# Substitutions in a minibinder against a TfoX N-terminal domain-containing protein

The target, a TfoX N-terminal domain-containing protein from Actinomycetes, had this sequence: MPLTPEQSAVIRRVRSALPPGAAVREVSMFGSRAVMLEERMLVAAGKDGSLLVRVDPARGAQLCARPGAAPAVMGTGRPMGTGWITVEPAALAAEEDLAGWLEEALAFHAGSG

The starting design was a 63-residue minibinder: HNITEKEARRFAIENGVIEEGDELSPEVLKEVAKFIPHYKRMPDDTKEVAIMMAKAYVKEKMQ

The predicted pose of the binder on its target:
Amino acid sequence: MPLTPEQSAVIRRVRSALPPGAAVREVSMFGSRAVMLEERMLVAAGKDGSLLVRVDPARGAQLCARPGAAPAVMGTGRPMGTGWITVEPAALAAEEDLAGWLEEALAFHAGSG
Amino acid sequence: HNITEKEARRFAIENGVIEEGDELSPEVLKEVAKFIPHYKRMPDDTKEVAIMMAKAYVKEKMQ
Repeated sequence: MPLTPEQSAVIRRVRSALPPGAAVREVSMFGSRAVMLEERMLVAAGKDGSLLVRVDPARGAQLCARPGAAPAVMGTGRPMGTGWITVEPAALAAEEDLAGWLEEALAFHAGSG
Repeated sequence: HNITEKEARRFAIENGVIEEGDELSPEVLKEVAKFIPHYKRMPDDTKEVAIMMAKAYVKEKMQ
């Protein structure tokens, strides 16, 4: 299934913001496009260009207070836990904002390995 | 290796994505089949999230 233009654009920006040599894979699953690092989901782009971001649960409340961020829900509105945040496309427009979210995901990944 | 539609359906039942009597469209079965090799490589915490995504997707498609 082809990516939406919004998915393609945000994924390109994510890959450009990753550290050089990061061994990532893209996986399309169920309408989303996930960026996997060491087989763990780092972020996933929704069809509208939003990002699902995996973060340190201890930081979840303060990160959800940021503009355009909300606790991630799946399916029937089921919460995914404090370590999962959805970020609206408008909140990712500036490159420093995108990079900041990616840094949160990378920090969680490094701490969990 | 290629995952058959029968294998994809079995996977979905085993992981609680559907019940034994549910029918899945060929579109959904193809998505599940493509997903399975990636799922197998995931650590357990990532597998849990991936199954939640599968459940949400299938529920939407069955409505």

The site combined a nonpolar surface, including target M29, F30, M74, M80 and W84, with the charged target residues R25, E39, R40 and R54. The binder addressed it through its second and third helices and the loop between them.

All structures and outcomes here were computed, and no affinity was measured. Each mutant was compared with its parent, the best design up to that point.

## F35R

F35R made predicted affinity fall sharply, leaving no reliable binding pose. In the parent's second helix, F35 lay against target M29 and F30. Arginine probably failed there because its charged end is costly to bury among nonpolar side chains.

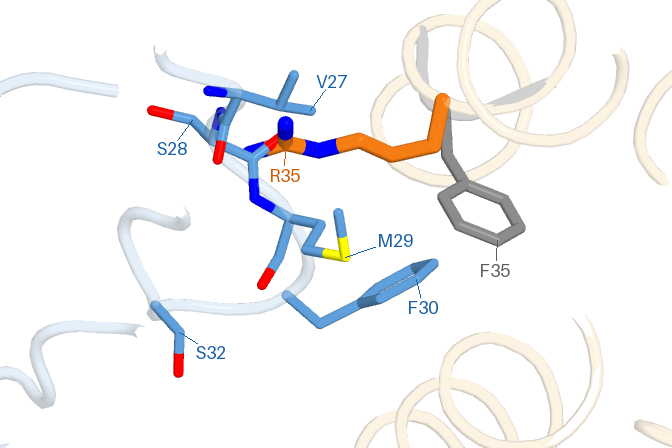
Binder F35R overlaid on the parent's pose near target M29 and F30, with the old side chain gray, the new one orange and target residues blue. Here and below, any dashes link polar atoms that lie close in one sampled model; the text goes by what most predictions agree on, which may be fewer bonds.

## E27H + F35Y + M52F

With E27H + F35Y + M52F, the modelled interface deteriorated severely and the binder could not be placed with confidence. Binder E27 had no lasting contact, but M52, in the third helix, rested against target M74, R78 and M80. A rigid ring there, or a buried hydroxyl at binder position 35, may have fitted poorly.

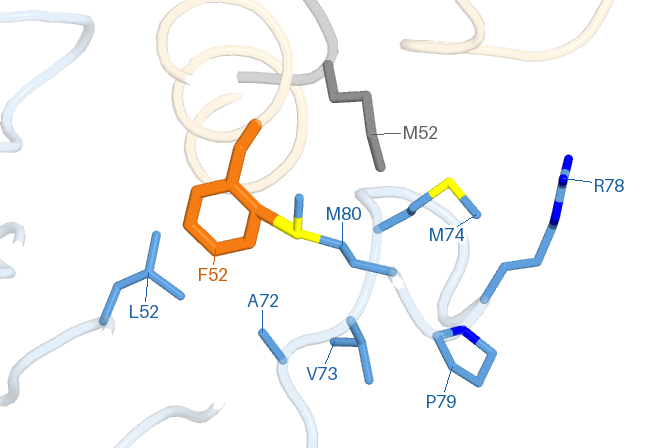
Binder M52F near target M74, R78 and M80.

## E31D + R41Q + A56V

Predicted affinity fell for E31D + R41Q + A56V. Binder R41 had formed a salt bridge with target E39 while lying near the like-charged target R25. Glutamine removed both attraction and repulsion, and only grazed R25. Binder D31 remained peripheral and V56 still touched target M74, so the lost bridge was a plausible, unproven cause.

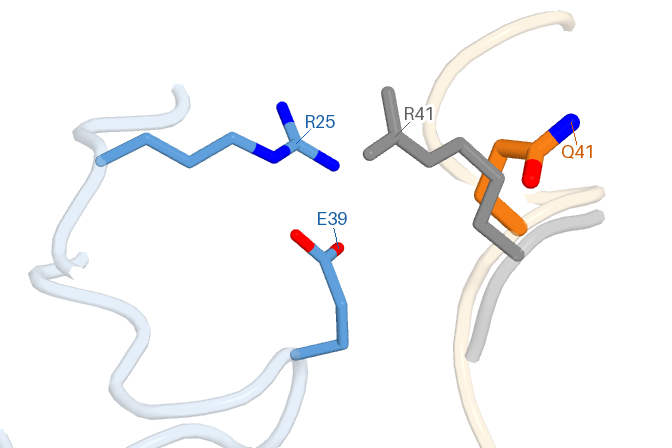
Binder R41Q with target R25 and E39.

## R41K + D45E + T46S + V49I

Although chemically conservative, R41K + D45E + T46S + V49I lowered predicted affinity. Binder K41 stayed near target R25 but lost the bridge to E39, while binder E45 paired with target R54 and no longer with R40. Binder S46 made only faint contact, and I49 still met target M80 and W84. Preserving charge did not preserve the pairings.

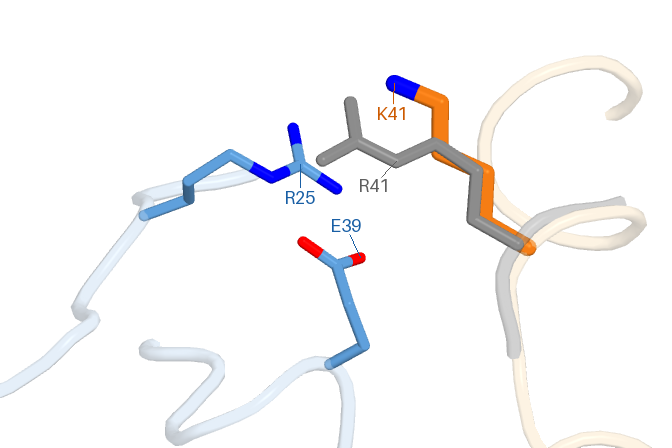
Binder R41K with target R25 and E39.

## R41L + A50E + M52P + Y57L

R41L + A50E + M52P + Y57L caused a large drop in predicted affinity, and no dependable pose emerged. Proline, lacking a backbone NH, could have disrupted the binder's third helix. The mutant also placed an acid near target F30, removed an aromatic neighbour of that ring, and gave up the charge that paired with target E39.

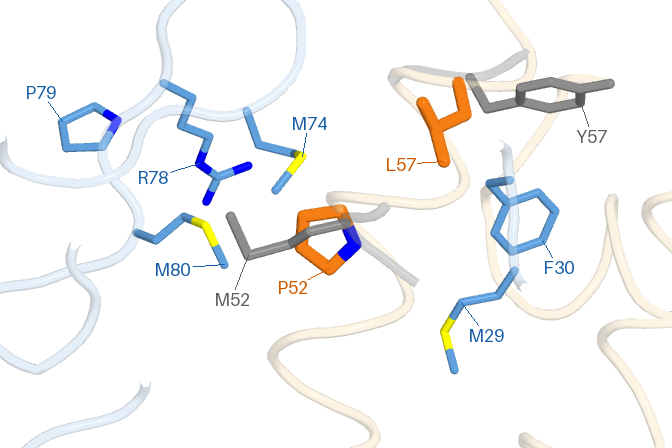
Binder M52P and Y57L overlaid on the parent's pose near target F30, M74 and M80.

## E31A + V32Y + V49Y + M52L

The modelled interface deteriorated with E31A + V32Y + V49Y + M52L, despite new contacts. Binder Y49 reached target M29, M41, L52 and M74 and hydrogen-bonded to target S32, while binder Y32 leaned on target F30. However, binder L52 lacked contact with target M80, and binder M53 left target M29. The added bulk may have displaced existing packing.

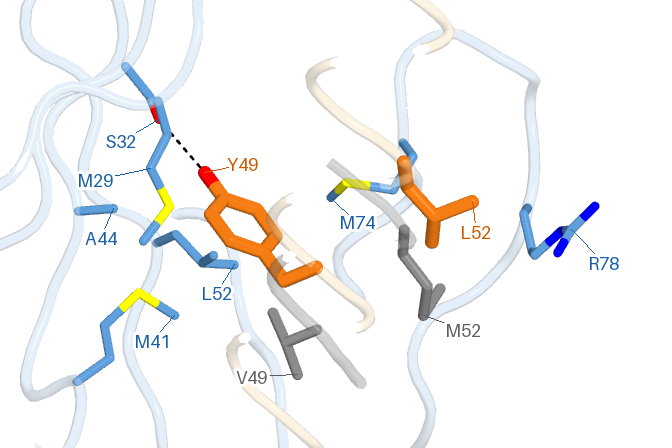
Binder V49Y and M52L among target M29, S32, M41, L52 and M74.

## E27Q + E31G + R41Q

E27Q + E31G + R41Q also reduced predicted affinity. Binder Q41 hydrogen-bonded to target R25, but again the bridge to target E39 was gone. Binder Q27 remained out of contact, and G31 lost a faint touch with target M1 and F30. Glycine may additionally have loosened the second helix.

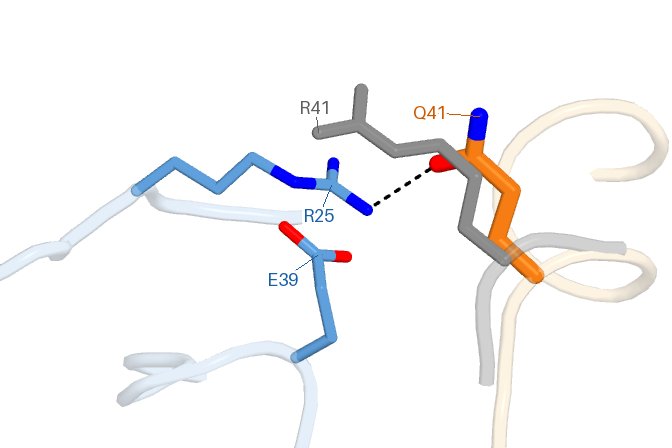
Binder R41Q beside target R25 and E39.

## D45E

D45E alone left predicted affinity essentially unchanged. Near the start of the binder's third helix, either acid bridged target R40 and R54, whose flexible side chains presumably accommodated the extra methylene. The starting design remained the parent.

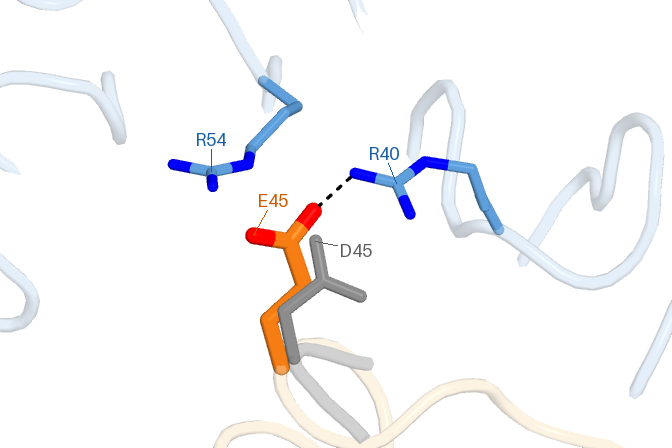
Binder D45E with target R40 and R54.

## F35L + H38E + D45T

For F35L + H38E + D45T, predicted affinity fell. Binder L35 retained contact with target M29 and F30, and binder E38 turned a hydrogen bond with target R25 into a salt bridge. Binder T45, however, lost the pairings with target R40 and R54, making the missing acid the likeliest liability.

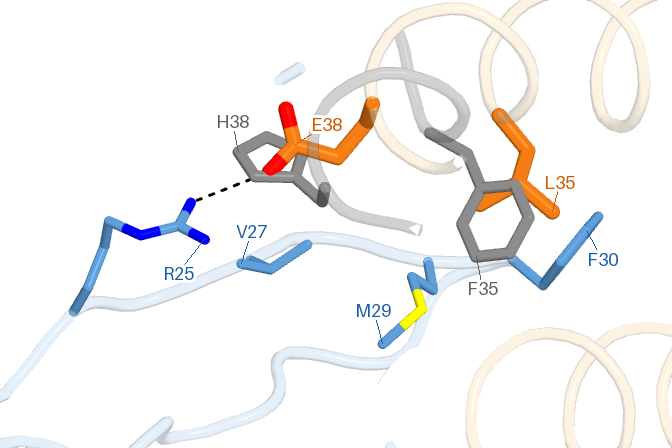
Binder H38E and F35L with target R25, V27, M29 and F30.

## E31M + R41I + M53R + A54Q

A steep fall in predicted affinity followed E31M + R41I + M53R + A54Q, with no trustworthy pose. Binder M53 had sat against target M29 and M74, and binder A54 against target F30. Charged and polar replacements probably suited this greasy surface badly, although the other substitutions could have contributed.

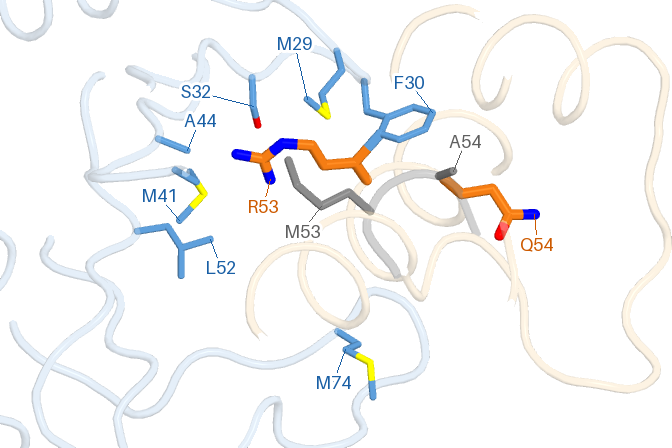
Binder M53R and A54Q overlaid on the parent's pose near target M29, F30 and M74.

## P43D + D45E + M52K

P43D + D45E + M52K improved the modelled interface and became the parent. In the binder's loop, D43 kept proline's contact with target R40 and added a salt bridge to target R54. Binder E45 also paired with that arginine and hydrogen-bonded to target W84, while binder T46 gained a hydrogen bond to R54. Binder K52 lay against target M74 and M80, presumably through its aliphatic stem. Since D45E alone had been neutral, the new loop acid was an attractive explanation, but it was not isolated.

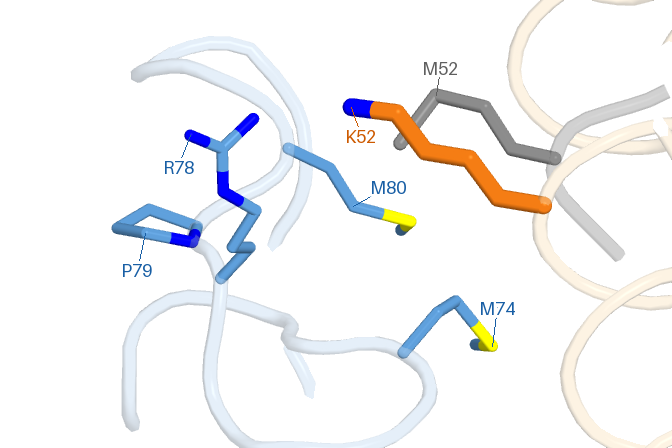
Binder M52K with target M74, R78 and M80.

## K34E + K52M + A54L

Predicted affinity held steady with K34E + K52M + A54L. Binder position 34 stayed clear of the target, M52 regained contact with target R78, and binder L54 touched target F30 as alanine had. Unless opposing effects cancelled, lysine at binder position 52 was not essential.

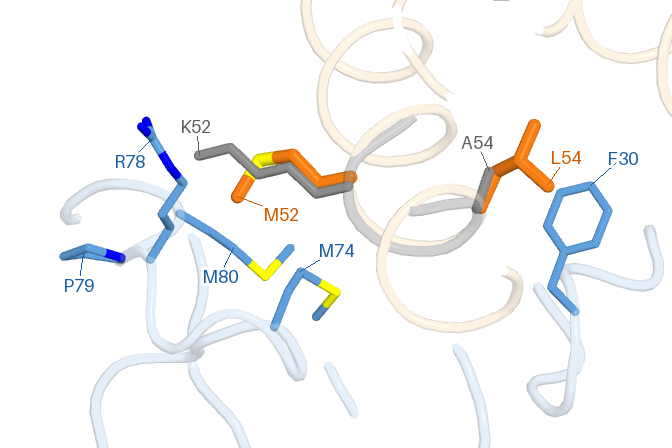
Binder K52M and A54L near target F30, M74, R78 and M80.

## K34E

On its own, K34E made little difference to predicted affinity. Neither side chain engaged the target consistently, which probably explained why charge reversal was tolerated. Binder E45 lost its contacts with target W84 without evident cost, and the parent was retained.

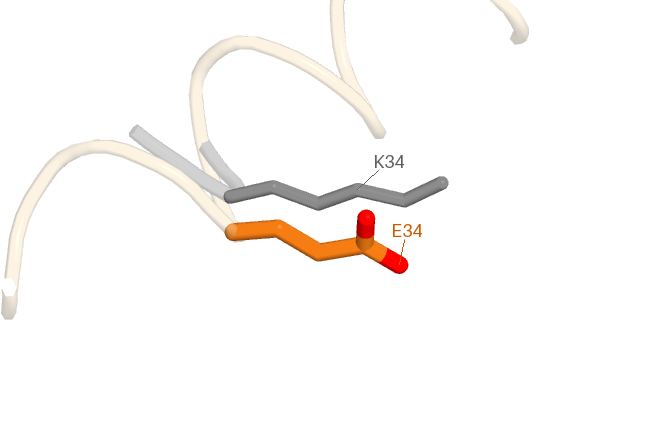
Binder K34E, with no target residue close enough to be drawn.

## V49I + M53I + A56T + K59S

The modelled interface deteriorated under V49I + M53I + A56T + K59S. Both binder isoleucines kept the earlier contacts, with I53 adding target F30, and binder T56 hydrogen-bonded to the backbone of target G75. Binder S59 lost a marginal contact with target T76, and binder E45 left target W84. These contacts did not clearly explain the decline.

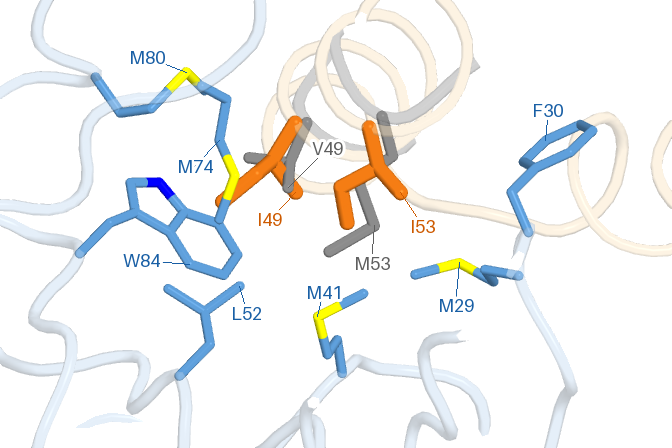
Binder M53I and V49I with target M29, F30, M74, M80 and W84.

## H38F + R41W + M42V + T46Y

H38F + R41W + M42V + T46Y sent predicted affinity far down, and no credible pose remained. Aromatic rings replaced the binder side chains that had made polar bonds to target R25, E39 and R54, and valine shortened a loop residue touching target M29. Crowding and lost polar partners were both plausible causes.

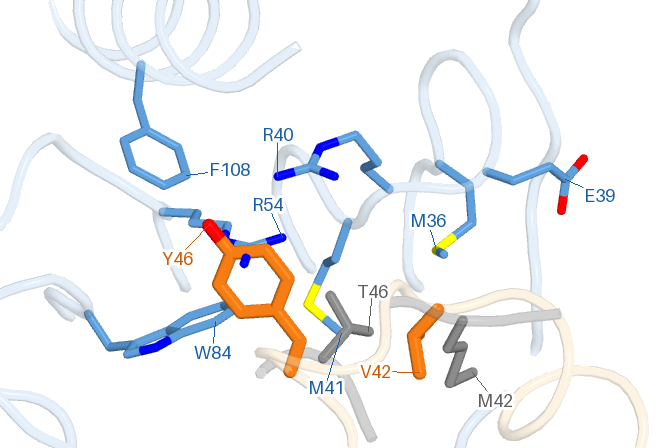
Binder T46Y and M42V overlaid on the parent's pose near target M36, E39, M41 and R54.

## V32A

Predicted affinity rose with V32A, which was carried forward. Valine in the binder's second helix had pressed against target F30, whereas alanine only brushed it. Binder K34 now reached target S28, and binder D43 formed a backbone-to-backbone hydrogen bond with target E39. The smaller residue may have let the binder settle differently. Binder R41 lost its bridge to target E39, so that pairing was dispensable here.

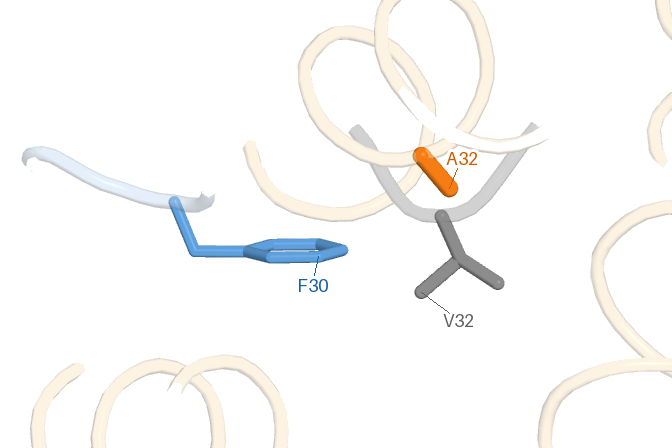
Binder V32A beside target F30.

## E23N + F35L + M53F + M62Q

E23N + F35L + M53F + M62Q further improved the modelled interface, giving the next parent. Binder F53 kept methionine's contacts with target M29, S32 and M74 and extended to target A44 and L52, suggesting a better-filled pocket. Binder L35 preserved the contacts with target M29 and F30, while N23 and Q62 stayed away from the target. The new ring was the likeliest contributor, though it was not tested alone.

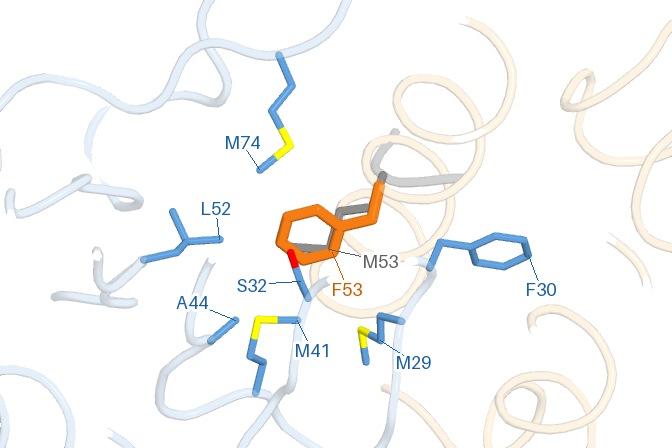
Binder M53F among target M29, S32, A44, L52 and M74.

## A54L

A54L lowered predicted affinity. Leucine still touched target F30, but the binder lost its contacts from K34 to target S28 and from K52 to target M80, along with the backbone bond to target E39. Because leucine had been tolerated in an earlier combination, its bulk was probably awkward in this particular arrangement.

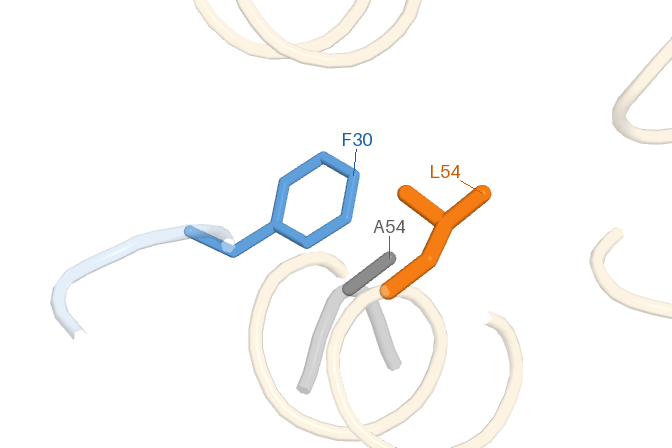
Binder A54L beside target F30.

## L35F + D43A + F53M + A54L

With L35F + D43A + F53M + A54L, predicted affinity fell. Binder M53 no longer reached target S32, A44 or L52, and binder F35 met target F30 but not M29. Binder A43 kept the backbone bond to target E39 but could not bridge target R54. Since A54L was unfavorable alone, the cost of these losses remained uncertain.

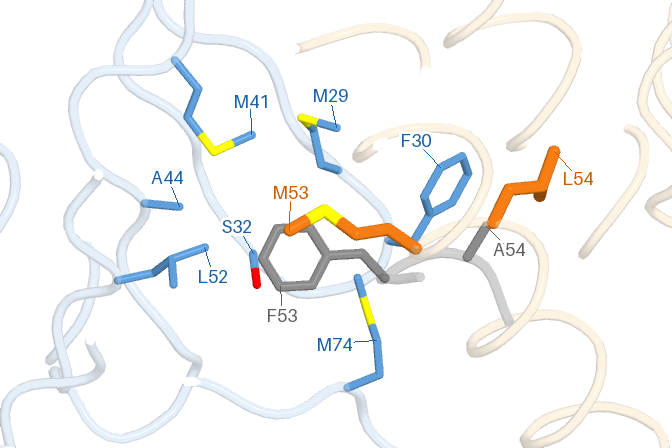
Binder F53M and A54L near target M29, F30, A44, L52 and M74.

## The resulting design and its interface

The best design carried E23N + V32A + F35L + P43D + D45E + M52K + M53F + M62Q. Its interface was confidently modelled, and its predicted affinity was far above that of the start.

Its sequence was: HNITEKEARRFAIENGVIEEGDNLSPEVLKEAAKLIPHYKRMDDETKEVAIKFAKAYVKEKQQ

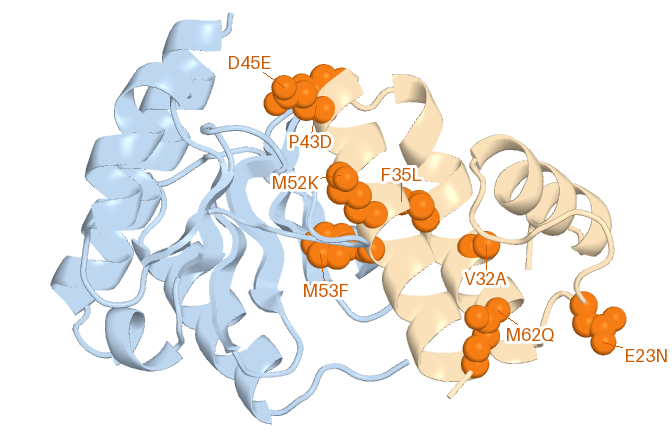
The whole final complex, with the target pale blue, the binder pale orange and side chains differing from the start as orange spheres.

The predictions favored a nonpolar centre: phenylalanine at binder position 53 among target M29, A44, L52 and M74, leucine or phenylalanine at binder 35 against target M29 and F30, and valine at binder 49 against target M41, M80 and W84. A flexible methionine or lysine suited binder 52. Around target F30, they preferred alanine at binder 32 and, in the final setting, at 54, with binder Y57 alongside.

At the polar edge, they favored acids at binder 43 and 45, with binder T46, facing target R54, and retained binder H38 against target R25. Binder R41 was never successfully replaced, although its salt bridge was dispensable. Arginine at binder 35 was the clearest thing to avoid. On the weaker evidence of combined substitutions, so were charge at binder 53, proline within the third helix, loss of the acid at 45 and bulky rings around the loop.